Minibinder substitutions against an Anaerolineae nucleotidyl transferase domain

The target was a polymerase nucleotidyl transferase domain-containing protein from an Anaerolineae bacterium, possibly just one domain of it: MARLTLLELIAEVQAFLRRLGATEAILFGSRARGEELLNSDVDLVIISPNFAGRTFPERLRLLQEQWTLPLFLEGLPYTPEEIEELRHSRGIVARALEEGIHIHCGCVYGEQIVRALRPEELP

The starting design was a 63-residue minibinder: MVEKLIEAARTGSRREFQEAFIEIIESLPDVSRSDSEEITRLYIAYHDDRNPDDFEDFYYYLQ

The two are predicted to dock like this:
């Protein structure tokens, strides 16, 4: 059984963000801390202006449609504006923003520049 | 319909709870923006601490 490495997960998240049209995700929880079990959920905050005007269940459906890994995605889909409010409210999202691994969309066509963390470059 | 939420809360399955949550909200087509924000807060609170009181509040709110 092949174990998913952090680098492989980050690459899959980047591909997920591109399919979704999102700009950034923050990986948090056990997988961000290297404490995960084989079947641990993937905990992500997902940031996209494309969530504007969509209810939270509608956003969750968008995540479900684009997520391809056989692990459950515990995704928290927010707009950039909502993130700025949550950043100051000191909840789970604020903690993820402070402590998580920030993953930006990879731009093949120059849309956005994404810094991918490689295992040897992780802090 | 709410029985699915209760069962998912008892088993602790995040996947089943999310699925039940989405199904219930989709069956209530005229949810106000204020109600949508409160329902979202309750959903997130359940995933944080799995508190039965939060679940009971969520159930009551949906009635």
């Amino acid at each position: 059984m092949a174990r998913l490495t952090l680098l492989e997960l980050i690459a899959e998240v980047q591909a997920f963000l591109r399919r979704l049209g999102a700009t950034e995700a923050i990986l948090f929880g056990s997988r961000a801390r290297g404490e995960e079990l084989l079947n641990s959920d993937v905990d992500l905050v997902i940031i996209s202006p494309n969530f504007a005007g969509r209810t939270f269940p509608e956003r969750l459906r968008l995540l479900q449609e684009q997520w391809t890994l056989p692990l459950f995605l515990e995704g928290l889909p927010y707009t950039p504006e909502e993130i700025e409010e949550l950043r100051h409210s000191r909840g789970i999202v604020a903690r993820a923003l402070e402590e998580g691994i920030h993953i930006h969309c990879g731009c093949v066509y120059g849309e956005q520049i994404v810094r991918a963390l490689r295992p040897e470059e992780l802090p | 319909m709410v029985e699915k939420l209760i069962e998912a809360a008892r088993t602790g399955s995040r996947r089943e709870f999310q699925e039940a949550f989405i199904e219930i909200i989709e069956s209530l087509p005229d949810v106000s923006r204020s109600d949508s924000e409160e329902i979202t807060r309750l959903y997130i609170a359940y995933h944080d601490d799995r508190n039965p009181d939060d679940f009971e509040d969520f159930y009551y709110y949906l009635q």

The site included the target's helical residues Phe56, Pro57, Leu60, Arg61, Gln64 and Ile92, its loop residues Asp41 and Phe72, and its strand residues Asp43 and Glu74. The binder faced them with helices 2 and 3. Nothing was assayed, and all structures and binding effects came from computation.

Below, residues belong to the binder unless assigned to the target. Each mutant was made from, and compared with, the current lead, initially the starting design.

Mutant 1. R15W with E26Q was predicted to bind far worse. In helix 2, Arg15 had rested against target Phe72, and Glu26 had formed a salt bridge with target Arg61. The mutant could not be placed reliably. Either the bulky indole or the lost negative charge could have been responsible.

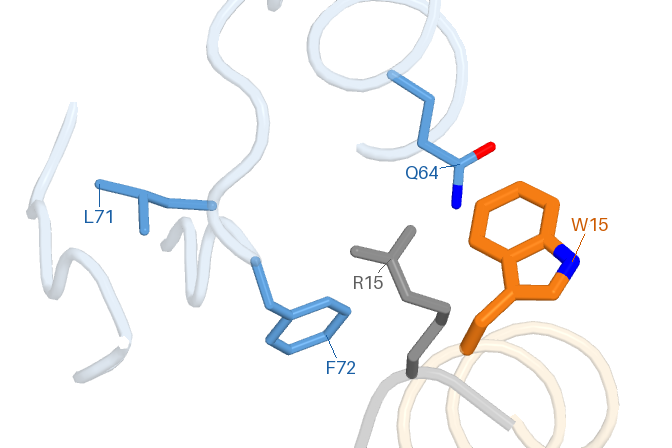
R15W near target Gln64, Leu71 and Phe72, with the old side chain gray, the new one orange and target residues blue. Here and below, any dashes link polar atoms that lie close in one sampled model; a bond that most other predictions lack is treated as absent in the text.

Mutant 2. With I22R and S36N, predicted binding was weaker. Ile22 in helix 2 had lain against target Leu60 and Arg61, while Ser36 in helix 3 only grazed target Thr55. No dependable pose emerged. A positive charge beside target Arg61 was a plausible cause, though it was not tested alone.

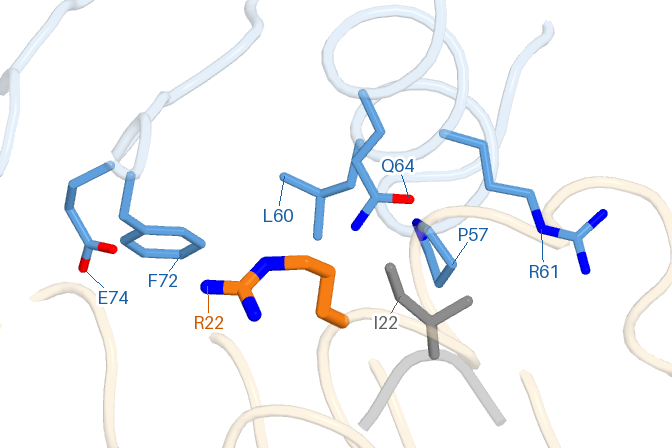
I22R, laid onto the earlier design's pose, near target Pro57, Leu60 and Arg61.

Mutant 3. R14S left predicted binding about unchanged. Arg14 in helix 2 had formed salt bridges with target Asp41 and Asp43 and touched target Phe72. Serine kept the ring contact and hydrogen-bonded to target Glu74, which also gained a salt bridge from Arg50. These new interactions may have offset the losses. The current lead kept Arg14.

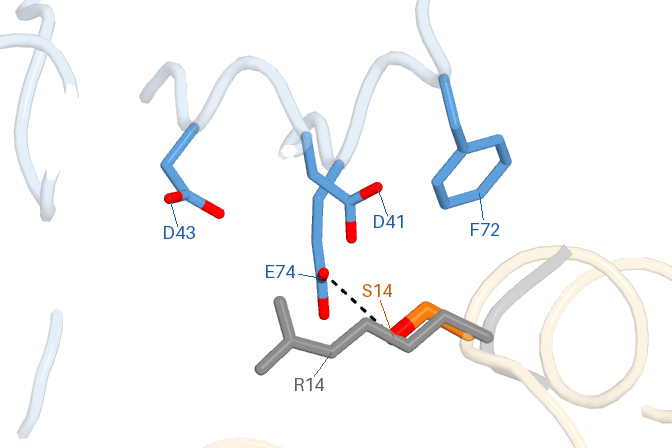
R14S near target Asp41, Asp43, Phe72 and Glu74.

Mutant 4. T40H underperformed in silico. Thr40 in helix 3 had sat against target Phe56, and the histidine version had no trustworthy pose. The larger imidazole may have fitted less well beside that ring.

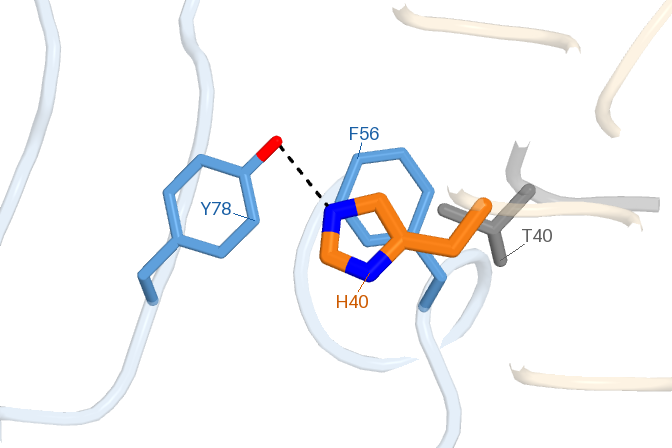
T40H near target Phe56 and Tyr78.

Mutant 5. F21L greatly reduced predicted binding. Phe21 in helix 2 had covered target Pro57 and Leu60, and with leucine the binder's placement became uncertain. Since leucine is also hydrophobic, this patch seemed to need the size or flat face of the ring.

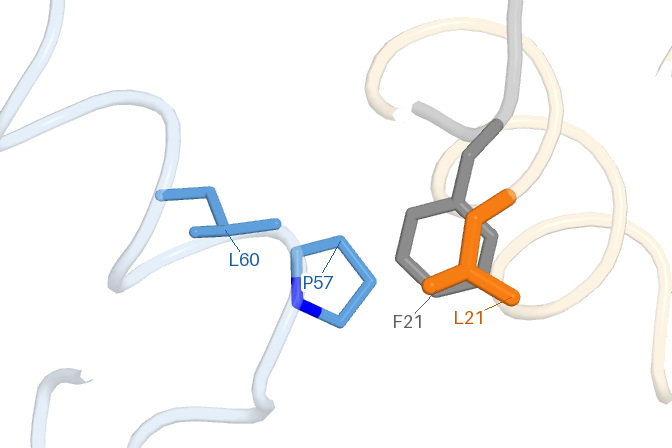
F21L near target Pro57 and Leu60.

Mutant 6. R14V with I22D was predicted to weaken binding sharply, and no reliable complex was obtained. Valine could neither pair with target Asp41 and Asp43 as arginine had, nor hydrogen-bond as serine had. Aspartate put a charge where Ile22 had met target Leu60. Either could explain the result.

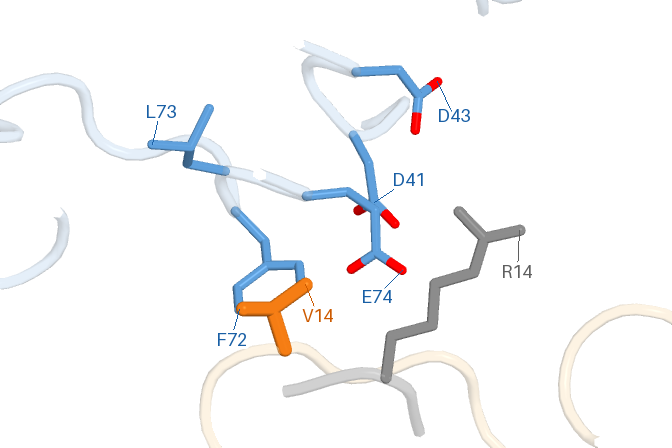
R14V, laid onto the earlier design's pose, near target Asp41, Asp43, Phe72 and Glu74.

Mutant 7. R14Y was predicted to bind much worse. It gave up the salt bridges to target Asp41 and Asp43 and yielded no convincing pose. Serine had been tolerated, so lost charge alone was an unlikely explanation. A bulky, rigid ring probably suited this acidic corner poorly.

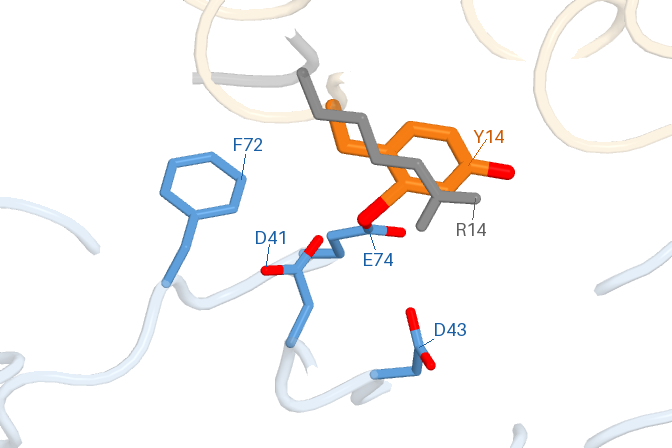
R14Y near target Asp41, Asp43, Phe72 and Glu74.

Mutant 8. For R15Q with Q18N, predicted binding was far weaker. Both original helix 2 residues had touched target Phe72, and Gln18 had also met target Leu60 and hydrogen-bonded to target Gln64. The mutant's pose was unresolved. The shorter side chains may have fallen short of these partners, but their effects could not be separated.

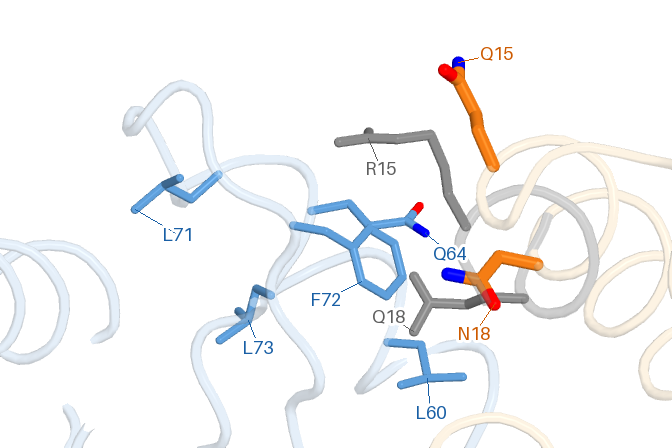
Q18N and R15Q near target Leu60, Gln64 and Phe72.

Mutant 9. V31L was predicted to bind far better. Neither valine nor leucine made lasting contact with the target from this loop position, although Asp48 in helix 3 gained a contact with target Gly91. The contacts did not explain so large a gain, and better packing within the binder was only a guess. This became the current lead.

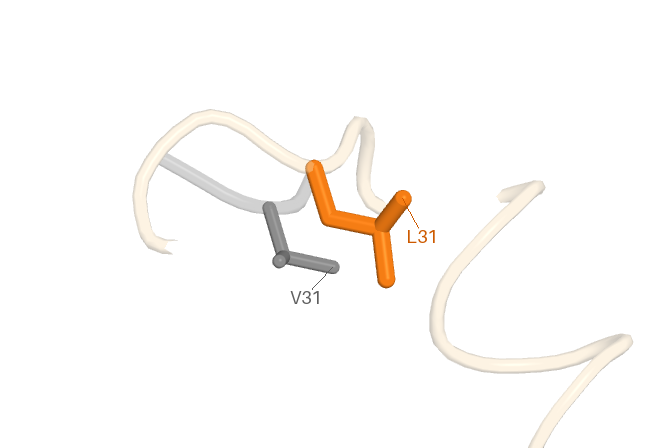
V31L, with no target residue close enough to be drawn.

Mutant 10. E19Q with I44V greatly improved predicted binding. In helix 2, Glu19 had formed a salt bridge with target Arg61, whereas glutamine only brushed target Arg61 and Gln64. In helix 3, Val44 kept isoleucine's contact with target Phe56 and added target Leu76. The smaller side chain may have let the helix settle more snugly, but neither substitution was tested alone. Both were carried forward.

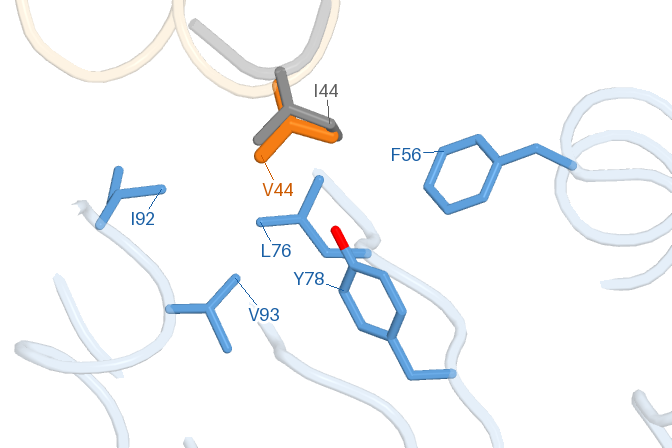
I44V near target Phe56, Leu76 and Ile92.

Mutant 11. T40H with H47R underperformed by a wide margin in silico. His40 touched target Tyr78 as well as Phe56. Further along helix 3, Arg47 replaced histidine's hydrogen bond to target Glu74 with salt bridges to target Asp43 and Glu74, and reached target Phe28. However, Val44 lost target Phe56, and Asp48 lost its hydrogen bond to the backbone of target Ile92. The larger residues may have disturbed the seating of the helix. T40H had already been unfavorable in an earlier lead, so the share due to H47R was unclear.

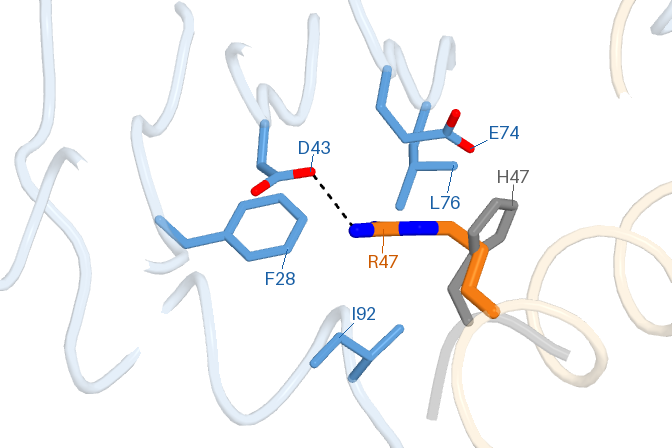
H47R near target Phe28, Asp43 and Glu74.

Mutant 12. F21L with D48E made predicted binding much weaker, and the binder adopted a different pose. Phe21 had spanned target Phe56, Pro57 and Leu60, but leucine reached only the last. Glu48 stayed against target Gly91 and Ile92 without aspartate's backbone hydrogen bond. The result echoed F21L alone, leaving the cost of D48E uncertain.

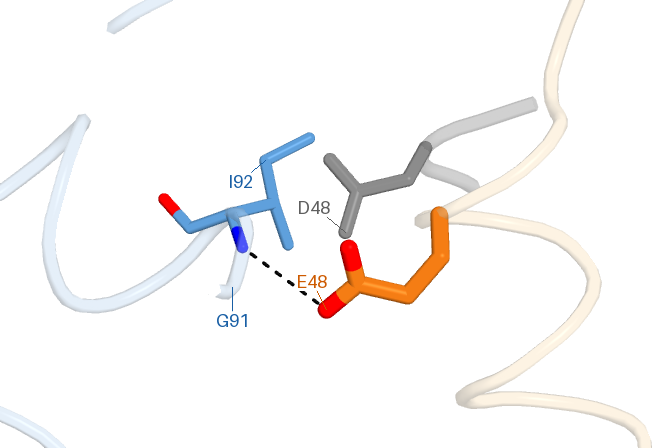
D48E near target Gly91 and Ile92.

Mutant 13. E26P was predicted to bind far worse. The salt bridge from Glu26 to target Arg61 gave way to a glancing contact, and the pose shifted. Arg14 and Arg15 both left target Phe72, and Arg14 also left target Glu74. Ile22 moved onto that ring, and Gln18 gained hydrogen bonds to target Asp41 and Glu74. Proline both removes the charge and tends to distort helices, and either could have mattered.

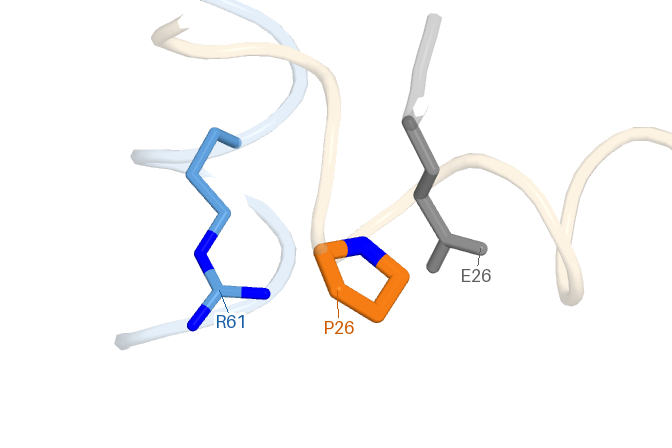
E26P near target Arg61, with the old binder laid onto the new pose.

Mutant 14. I39L with P52L outperformed the current lead in silico. Neither position, in helices 3 and 4 respectively, had a persistent target contact before or after. His47 gained target Ile92, while Phe21 lost target Phe56 and Tyr43 lost target Leu60. These shifts did not clearly explain the gain, although leucine's preference for helices might have steadied the fold. Both substitutions were kept.

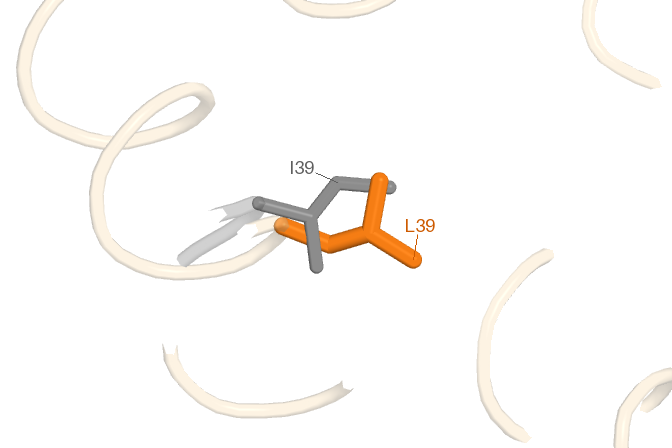
I39L, with no target residue close enough to be drawn.

Mutant 15. With F21E, predicted binding fell steeply, and no credible pose remained. A carboxylate had replaced the ring covering target Pro57 and Leu60. Together with the leucine results, this suggested a need for a large nonpolar surface there.

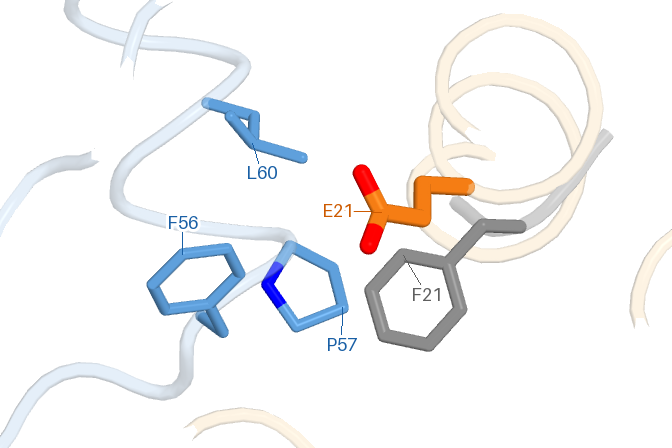
F21E near target Phe56, Pro57 and Leu60.

Mutant 16. I22L was predicted to weaken binding. Leucine touched target Pro57, Leu60 and Arg61, just as isoleucine had, so the contacts did not account for the decline. Isoleucine's branching close to the backbone may simply have fitted better.

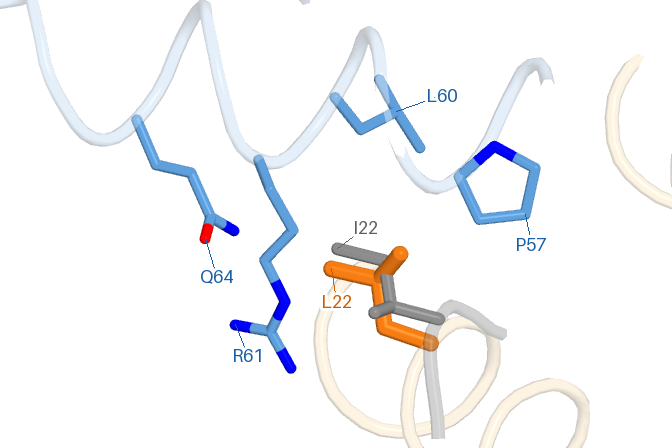
I22L near target Pro57, Leu60 and Arg61.

Mutant 17. Predicted binding was much reduced by R15G. Arg15 had leaned against target Phe72, which glycine scarcely reached. Losing a long side chain against that ring probably mattered, though glycine could also have loosened helix 2.

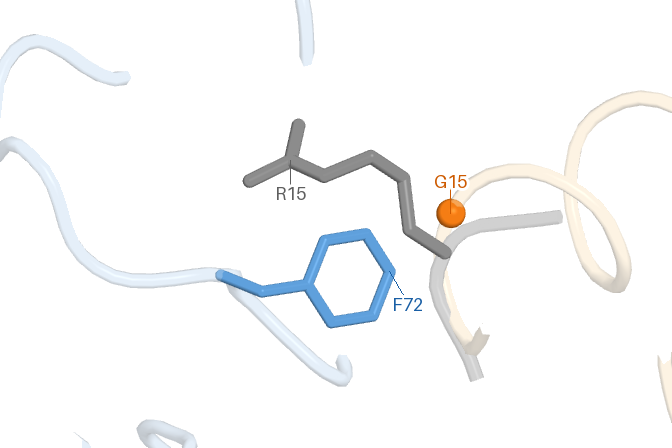
R15G near target Phe72.

The best design overall was mutant 14, which carried E19Q, V31L, I39L, I44V and P52L. It had a confidently modelled interface and was predicted to bind far better than the starting design: MVEKLIEAARTGSRREFQQAFIEIIESLPDLSRSDSEELTRLYVAYHDDRNLDDFEDFYYYLQ

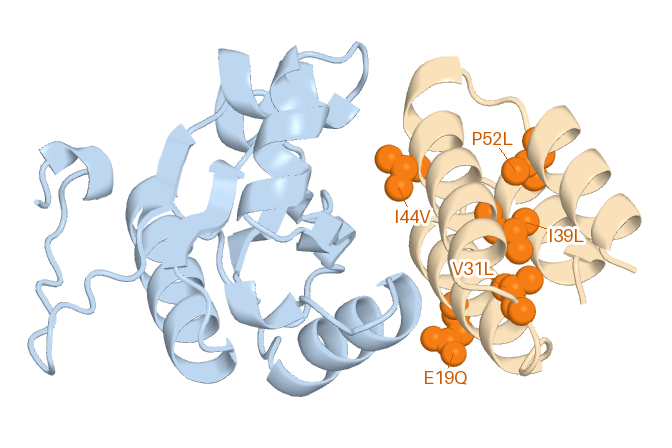
The whole final complex, with the target pale blue, the binder pale orange and side chains that differ from the start as orange spheres.

On helix 2, the predictions favored an aromatic Phe21 over target Pro57 and Leu60, with a branched, nonpolar Ile22 beside it. They also favored a long Arg15 against target Phe72 and an acidic Glu26 facing target Arg61. Arg14 paired with target Asp41, Asp43 and Glu74 in the final model, although serine had been tolerated earlier. Gln18 hydrogen-bonded to target Gln64 but was never varied alone.

On helix 3, the favored design set compact Thr40 and Val44, along with Tyr43, against target Phe56. His47 hydrogen-bonded to target Glu74, and the short, acidic Asp48 engaged the target's Ile92 backbone and Arg95. Leucines at positions 31, 39 and 52, off the interface, accompanied predicted gains, with only Leu31 tested alone.

The predictions argued against tyrosine at position 14, glycine at 15, leucine or glutamate at 21, leucine at 22, proline at 26 and histidine at 40. Charged residues at 22 also looked unfavorable, though only in double mutants. Extra salt bridges were no guarantee of better predicted binding, especially when existing packing was lost.